A binder for Rpo5, a subunit of archaeal RNA polymerase, faces a chemically mixed site. Nonpolar side chains lie among acidic and basic ones across helices, strands and loops, and covering the former risks stripping water from the latter. All structures and effects on binding described here come from computational prediction, not from experiment.

The target sequence is: MDVRDHRAVPEHRKMDEEEVEDLLEKFDAGKDDLPKIERTDAALKQMDAEEGDVIEIVRDSPTAGKTNYYRVVVDK

The starting binder, a 117-residue nanobody, is: QVQLQESGGGLVQPGGSLRLSCAASGSTSGIDYMGWYRQAPGKQRELVAAILGPRVTMYADSVKGRFTISRDNAKNTVYLQMNSLKPEDTAVYYCTADDRKTYTEYWGQGTQVTVSS

Structure prediction before any mutation:
């Protein structure tokens, strides 16, 4: 087992266009209102993230159950 | 290291109001998600409200229109204004924060809210 426990790093997933539209409608928000994540962030290394992509971050916490939150990819 | 300290819980009659506060201290520069969960006896901890970044807010359907989350960025403090309280709002309320730099989830000790006639 790798000493870097993968369960300690939350799951990052790139959202598709329809999912992003639904999310922004739910929040009555634009992408600029979301928290940011840099395109070069280590959590995004295994995906082909581009500026403007929205990332869903999912924690499966024994304490809280699933916690979903969202960031938009930016170039520095 | 981040510590979260809740305050403002207590006993209140149905229809009343309470305001919870949660102050974050320590190395807070990476905190971009703060919120409130609650846990009633025998139930799982559930989301009540959260604030993402500067102004995106999320609410559980059961509290929407009655509860308002807000944040004072200068004090690293999040507030939960709870109006029109109902007995089913009775729970321990926990403040939570996530650090985007370390992917660390922080929790407060919890504050009891009891809504009883």
């Amino acid at each position: 087992m790798d000493v870097r426990d993968h369960r300690a790093v939350p799951e990052h997933r790139k959202m598709d266009e329809e999912e992003v539209e639904d999310l922004l409608e739910k929040f009555d928000a634009g992408k600029d209102d979301l928290p940011k994540i840099e395109r070069t962030d280590a959590a995004l290394k295994q995906m082909d993230a581009e500026e403007g992509d929205v990332i869903e971050i999912v924690r499966d916490s024994p304490t809280a159950g699933k916690t979903n939150y969202y960031r938009v990819v930016v170039d520095k | 290291q981040v510590q979260l300290q809740e305050s403002g819980g207590g006993l209140v009659q149905p229809g009343g109001s309470l305001r919870l506060s949660c102050a974050a201290s320590g190395s807070t520069s990476g905190i971009d998600y703060m919120g409130w969960y609650r846990q009633a006896p025998g139930k799982q901890r559930e989301l009540v409200a959260a604030i993402l970044g500067p102004r995106v807010t999320m609410y559980a359907d059961s509290v929407k229109g009655r509860f308002t989350i807000s944040r004072d960025n200068a004090k690293n403090t999040v507030y939960l204004q709870m109006n029109s309280l109902k007995p089913e709002d009775t729970a321990v309320y926990y403040c939570t924060a996530d650090d985007r730099k370390t992917y660390t989830e922080y929790w407060g000790q919890g504050t009891q809210v009891t809504v009883s006639s």

Numbering runs sequentially along each chain and follows no antibody scheme. The starting design, which cannot be placed reliably on the target, serves as the current lead.

Once L52W/D98L/R100S is made, the predicted interaction stays about level with the start. Trp52 in CDR2 lies against target Phe27, Pro35 and Tyr70. In CDR3, Leu98 meets target Arg59 and Tyr69, and Ser100 makes a backbone hydrogen bond to target Arg71. These contacts bring no clear advantage, and the swaps are dropped.

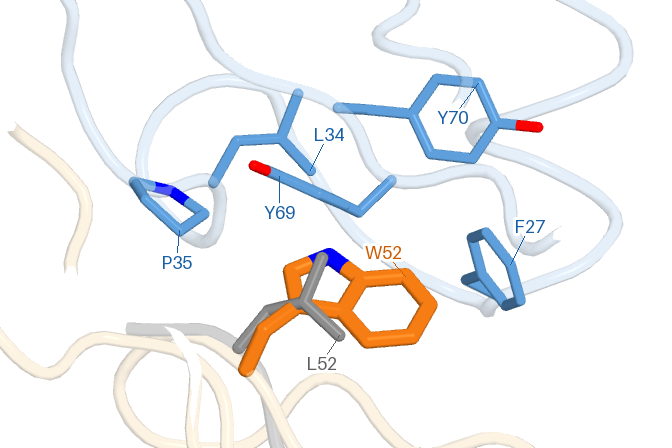
L52W is shown near target Phe27, Pro35 and Tyr70, with the old side chain gray, the new one orange and target residues blue. Throughout, dashed lines are the polar contacts of just the one model drawn; only those that persist from model to model count as bonds in the text.

After R55K/R100L/Y103W, predicted affinity is much higher, and the nanobody has a defined position. Lys55 in CDR2 forms a salt bridge with target Asp33. In CDR3, Leu100 rests on target Pro35, Tyr69 and Arg71, while Trp103 covers target Pro10, His12, Ile57, Arg59 and Tyr69. Backbone hydrogen bonds tie Leu100 to Arg71 and Trp103 to Arg59. Burial of nonpolar surface plausibly helps, though no single swap can take the credit. This variant becomes the current lead.

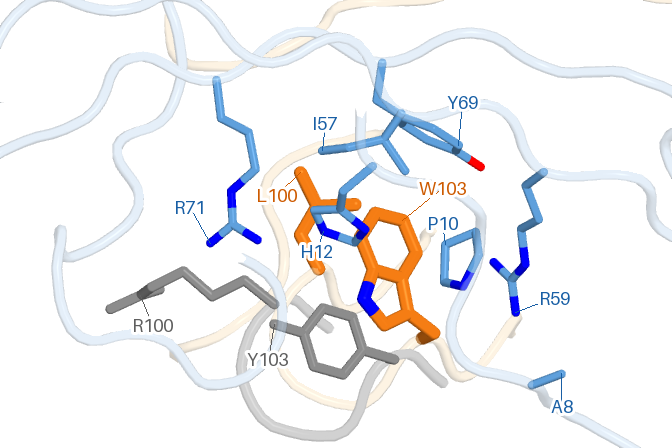
Y103W and R100L are shown with target Pro10, His12, Ile57, Arg59, Tyr69 and Arg71.

The reading on V56W is a large loss in predicted affinity. Val56 in CDR2 contacts target Phe27 and Asp33, and tryptophan extends this to Leu23, Leu24, Ala29 and Leu34. However, binder Leu100 loses Pro35 and its hydrogen bond to Arg71, and Trp103 no longer rests on Arg59. The bulky ring appears to win local contact at the expense of CDR3.

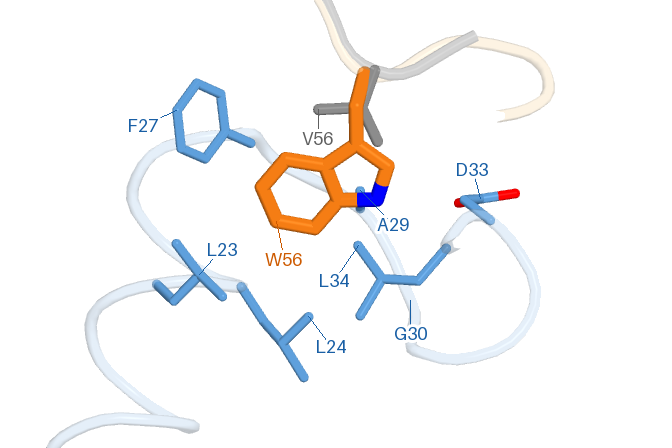
V56W is shown among target Leu23, Leu24, Phe27, Ala29, Asp33 and Leu34.

In the G53R/V56I variant, modelled recognition is far poorer than in the current lead. Arg53 in CDR2, like the glycine before it, only grazes target Asp33 and Pro35. Ile56 keeps target Phe27 and trades Asp33 for Leu34. Binder Asp32, Leu52 and Leu100 lose contact with Pro35, Tyr70 and Arg71, respectively, suggesting a shifted fit that either swap could cause.

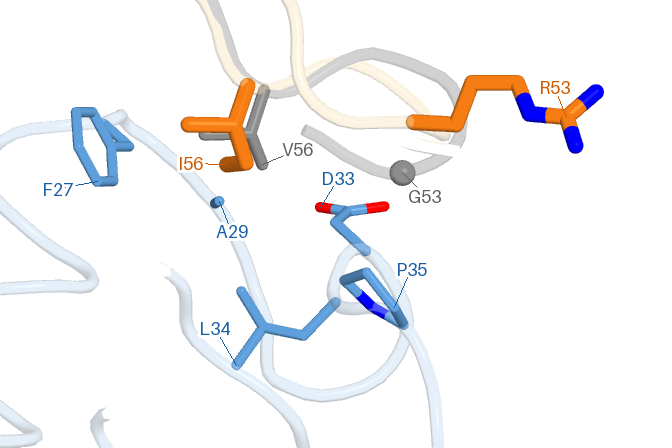
V56I and G53R are shown with target Phe27, Asp33, Leu34 and Pro35.

Once D32L is made, the predicted interaction is undermined. This CDR1 position touches target Pro35 as either aspartate or leucine, but binder Leu100 now loses its own hold on that proline. The added hydrophobic group may disturb its neighbour without offering anything new.

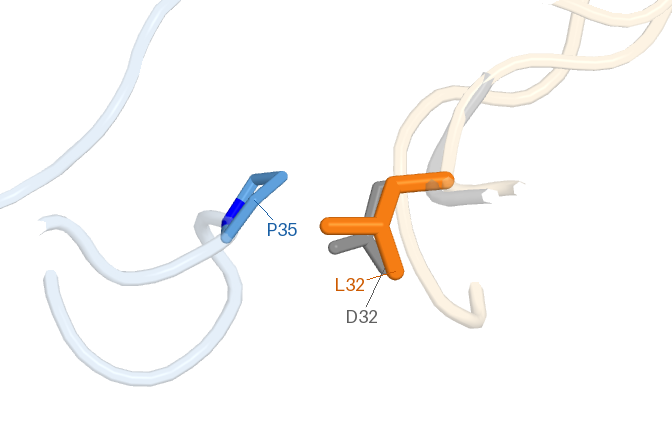
D32L is shown beside target Pro35.

After Y33W, computed affinity is lower. Both rings at this CDR1 position lie against target Thr67 and Tyr69, so the contacts do not explain the decline. The larger indole may simply fit less well.

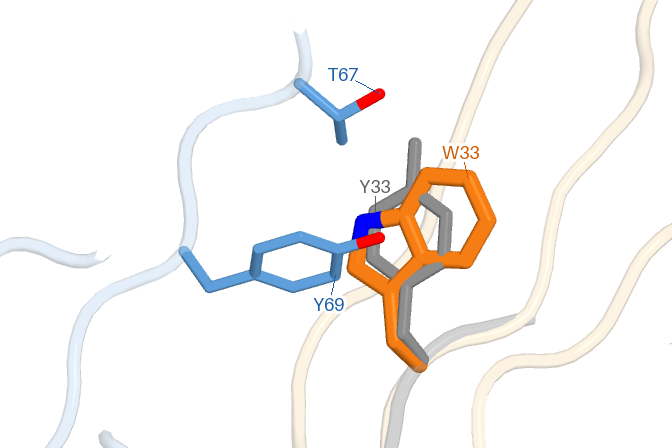
Y33W is shown with target Thr67 and Tyr69.

L52Y/L100T points to a steep drop in predicted affinity, with no dependable placement of the binder. In the current lead, Leu52 contacts target Pro35, Tyr69 and Tyr70, and Leu100 shares the first two. A larger ring at one position and a short polar group at the other could each spoil this nonpolar cluster.

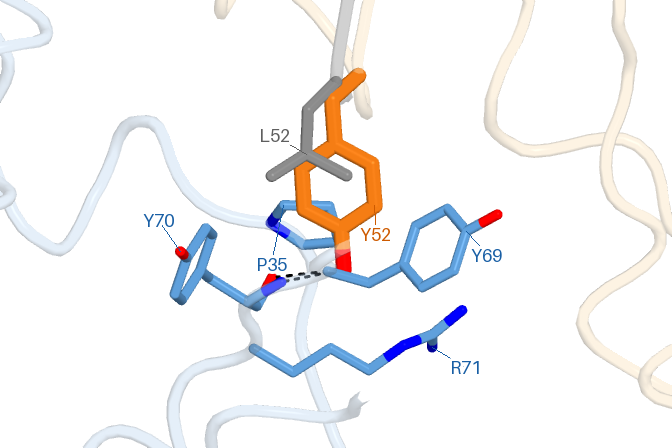
L52Y is shown with target Pro35, Tyr69, Tyr70 and Arg71.

In the G53Y/T102A/T104Q variant, predicted recognition is much poorer, and the binding position is again unresolved. Previously, Gly53 skims target Asp33 and Pro35, while in CDR3 Thr102 makes a backbone hydrogen bond to target Arg7 and Thr104 brushes Arg7 and Arg59. CDR2 may need the small size or flexibility of glycine, but the three swaps cannot be separated.

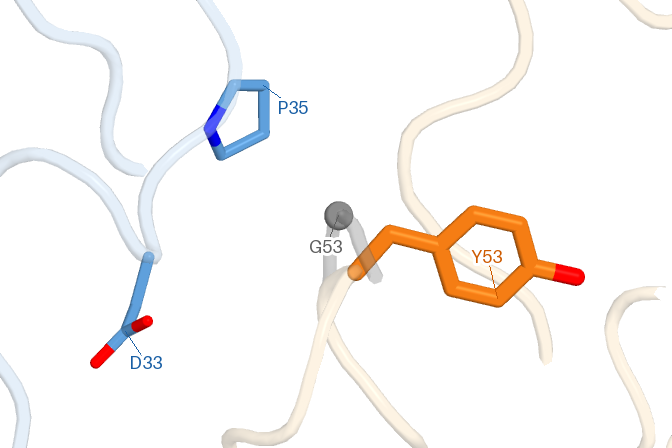
G53Y is shown near target Asp33 and Pro35.

Once Y33K/K55A/K101L is made, the modelled interaction is severely weakened and no reliable complex emerges. The swaps remove the ring facing target Thr67 and Tyr69 and the charge paired with target Asp33. Lys101 in CDR3 has only marginal contact with target Arg71, so the first two changes seem the likelier causes.

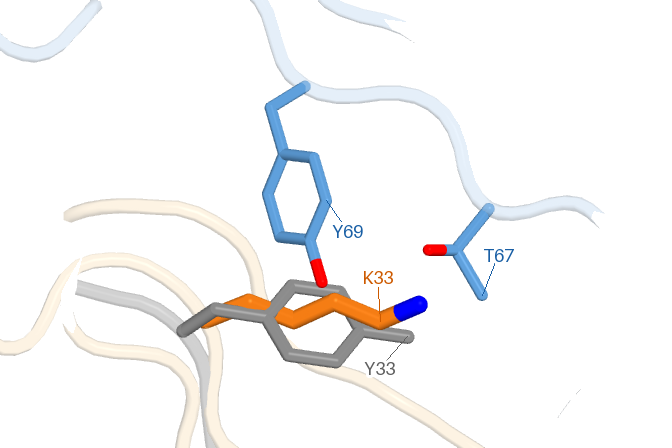
Y33K is shown with target Thr67 and Tyr69.

After T104V, predicted affinity is higher, and the swap enters the current lead. Valine replaces the threonine hydroxyl with a methyl group, keeping a faint contact with target Arg59 and giving up the one with Arg7. These peripheral contacts do not account for the gain.

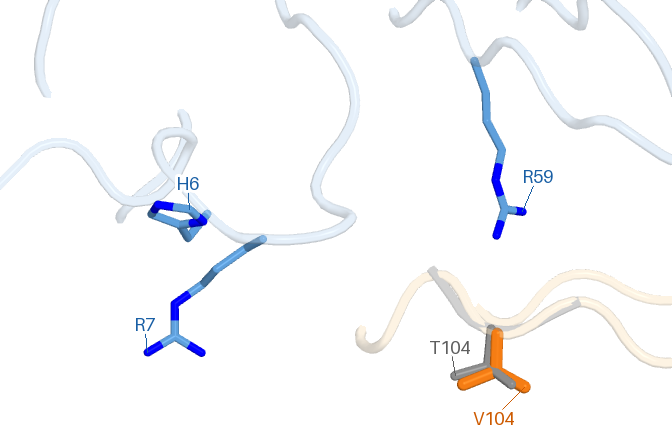
T104V is shown near target His6, Arg7 and Arg59.

The reading on P54N/V56L is a gain in predicted affinity, and both swaps are carried forward. Asn54 in CDR2 touches target Asp33 more lightly than proline does, while Leu56 retains Phe27 and Asp33 and adds Leu34. Leucine may reach further into this hydrophobic patch without the bulk of tryptophan, although replacing the rigid proline could also contribute.

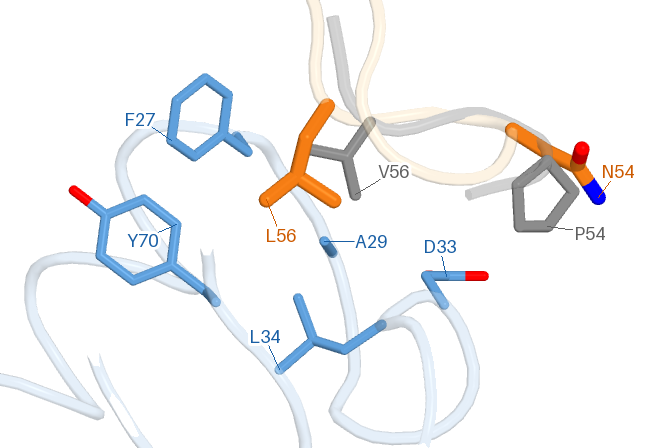
V56L and P54N are shown with target Phe27, Ala29, Asp33, Leu34 and Tyr70.

In the L100S/W103Y variant, computed recognition falls far below that of the current lead. Ser100 gives up target Pro35 and Tyr69 and scarcely reaches Arg71. Tyr103 keeps target Pro10 and His12, adding Val9 and a hydrogen bond to His12, but loses Ile57, Tyr69 and the backbone bond to Arg59. The new polar contact apparently cannot offset so much lost coverage.

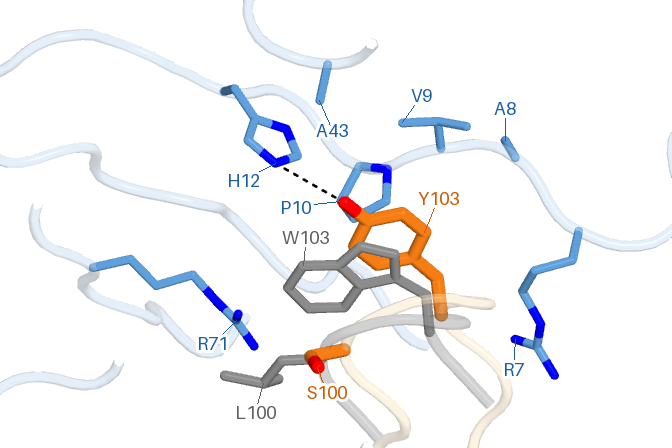
W103Y and L100S are shown with target Val9, Pro10, His12 and Arg71.

Once Y33F/D98I is made, the predicted interaction is roughly preserved, and the current lead stands. Phe33 keeps target Tyr69 but not Thr67. Ile98 also touches Tyr69, forfeiting the aspartate's hydrogen bond to it and its salt bridge with target Arg59. Elsewhere, binder Tyr37 gains a hydrogen bond to the target Ala64 backbone and binder Glu105 gains one to Thr63, while binder Arg45 and Met58 leave Thr63 and Phe27. The gains and losses may cancel.

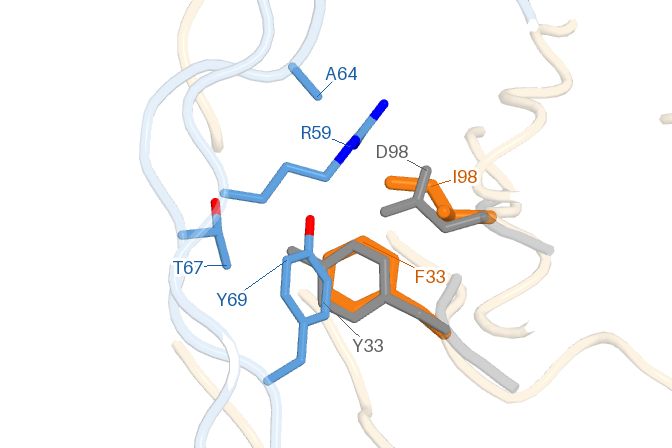
D98I and Y33F are shown with target Arg59, Ala64, Thr67 and Tyr69.

After K101Q, predicted affinity is essentially the same, and the swap is not kept. Neither lysine nor glutamine makes a persistent contact with the target, so the charge here appears to matter little.

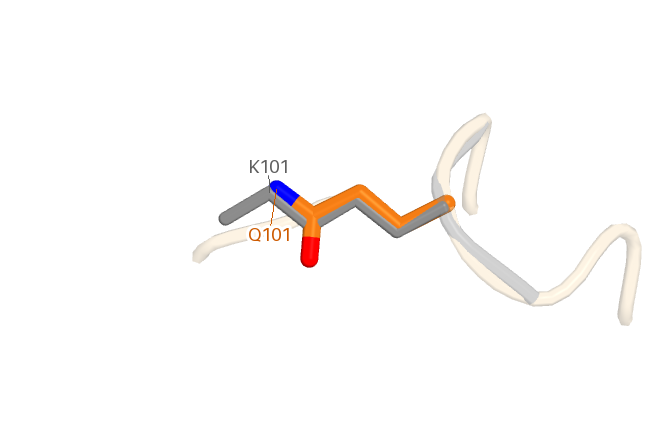
K101Q is shown with no target residue close enough to draw.

L56Q points to a large loss in predicted affinity and leaves the binder's position uncertain. Leu56 sits against target Phe27, Asp33 and Leu34. Glutamine is similar in size, but its amide is probably costly to bury in such a nonpolar patch.

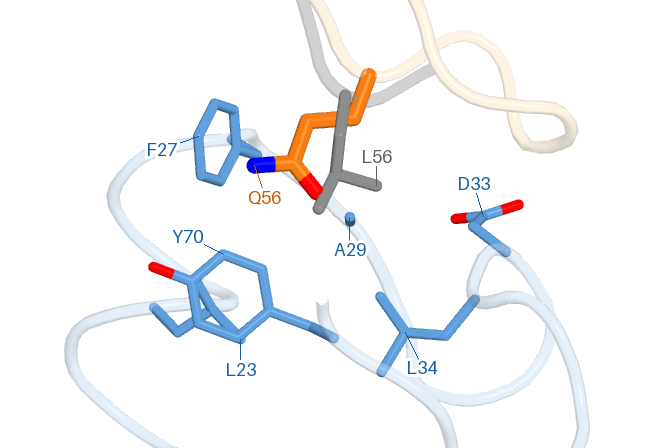
L56Q, laid onto the earlier design's pose, is shown with target Leu23, Phe27, Asp33 and Leu34.

In the D32E/V104E variant, predicted recognition is improved, and this design becomes the current lead. Glu32 touches target Pro35 as aspartate does, and Glu104, like valine, only brushes target Arg59. Extra negative charge near that arginine might help, but neither residue forms a salt bridge, and the contacts leave the gain unexplained.

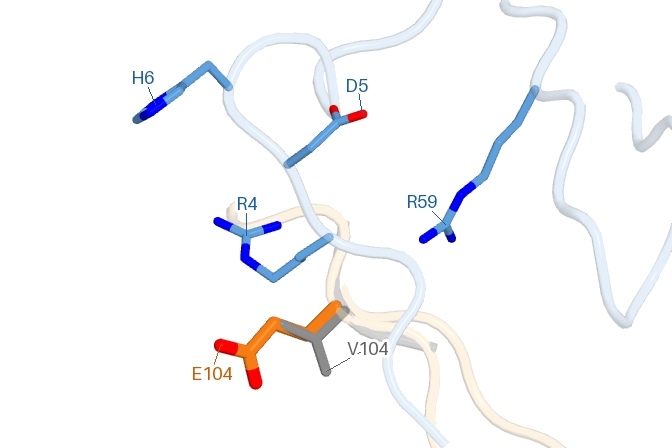
V104E is shown near target Arg4, Asp5, His6 and Arg59.

Once K55R/W103Y is made, the modelled interaction is greatly undermined. Arg55 preserves the lysine's salt bridge with target Asp33 and its hydrogen bond to the Asp28 backbone, but loses Ala29. Tyr103 keeps the backbone bond to target Arg59 and gains Val9, yet again misses Ile57 and Tyr69. With the polar links intact, reduced nonpolar contact is the likely cause.

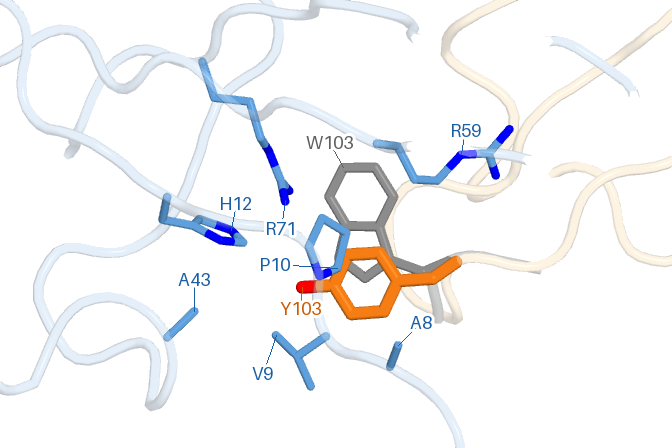
W103Y is shown with target Val9, Pro10, His12, Arg59 and Arg71.

After Y33Q/G53D/L56A, predicted affinity is much lower, and the binder cannot be positioned with confidence. The variant lacks the ring against target Thr67 and Tyr69 and most of the side chain that reaches target Phe27 and Leu34. It also places an acid where glycine skims target Pro35. Any of these could be responsible.

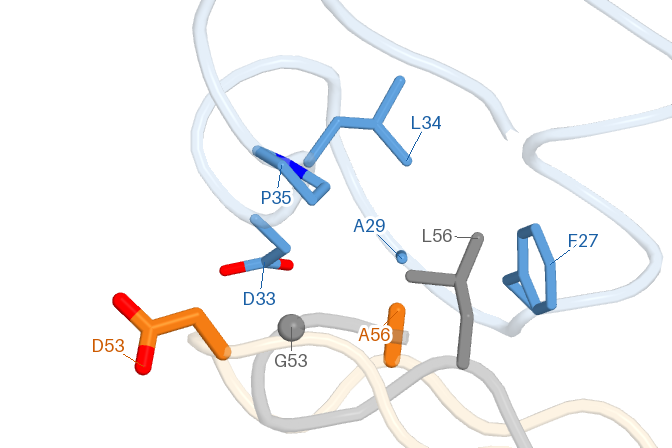
L56A and G53D are shown with target Phe27, Asp33, Leu34 and Pro35.

The reading on L56V/W103Y is a sharp fall in predicted affinity. Val56 holds target Phe27 but not Leu34. Tyr103 stays on target Pro10 and His12 and hydrogen-bonds to the histidine, but loses Ile57, Tyr69 and the bond to Arg59. Binder Asp98 also separates from Tyr69. Both smaller side chains seem to leave hydrophobic surface uncovered.

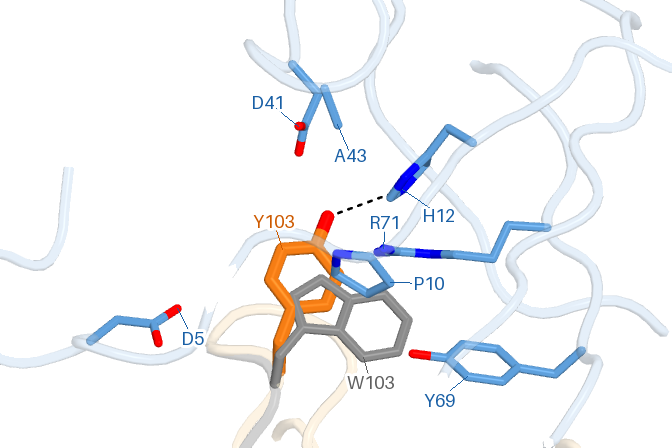
W103Y is shown with target Pro10, His12, Tyr69 and Arg71.

The best design overall comes from the D32E/V104E round. It differs from the start by D32E/P54N/R55K/V56L/R100L/Y103W/T104E, has a confidently modelled interface and is predicted to bind far better.

Its sequence is: QVQLQESGGGLVQPGGSLRLSCAASGSTSGIEYMGWYRQAPGKQRELVAAILGNKLTMYADSVKGRFTISRDNAKNTVYLQMNSLKPEDTAVYYCTADDLKTWEEYWGQGTQVTVSS

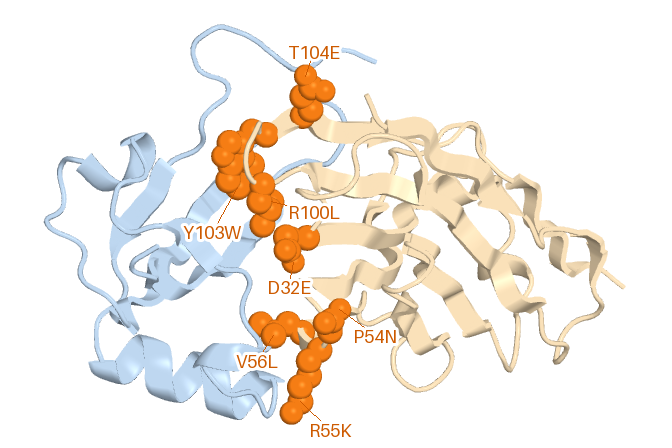
The final complex is shown with the target pale blue, the binder pale orange and the side chains that differ from the start as orange spheres.

For this target, the predictions favor well-fitted hydrophobic side chains bordered by polar links. Binder position 56 suits leucine, against target Phe27 and Leu34, while binder Leu52 and Leu100 share target Pro35 and Tyr69. Position 103 suits tryptophan, which spans target Pro10, His12, Ile57 and Tyr69. Every return to tyrosine there fares much worse, though always alongside another swap. Position 33 favors a ring of tyrosine's size against target Tyr69.

Around this core, binder Lys55 pairs with target Asp33 and binder Asp98 with target Arg59, although Asp98 appears replaceable when changed together with Tyr33. Glutamates at 32 and 104 are favored as a pair, and position 101 tolerates glutamine. Binder Met58 and Glu105 add contacts with target Phe27, Arg59 and Ser61, and framework Tyr37, Arg45 and Trp107 meet target Thr63 and Ala64, but none of these binder positions is varied.

The predictions argue against tryptophan or glutamine at 56, tryptophan at 33 and leucine at 32. Less certainly, since the evidence comes from combined swaps, they discourage small polar residues at 100 and any replacement of Gly53. Added contact at one position is a poor bargain when it loosens the fit elsewhere.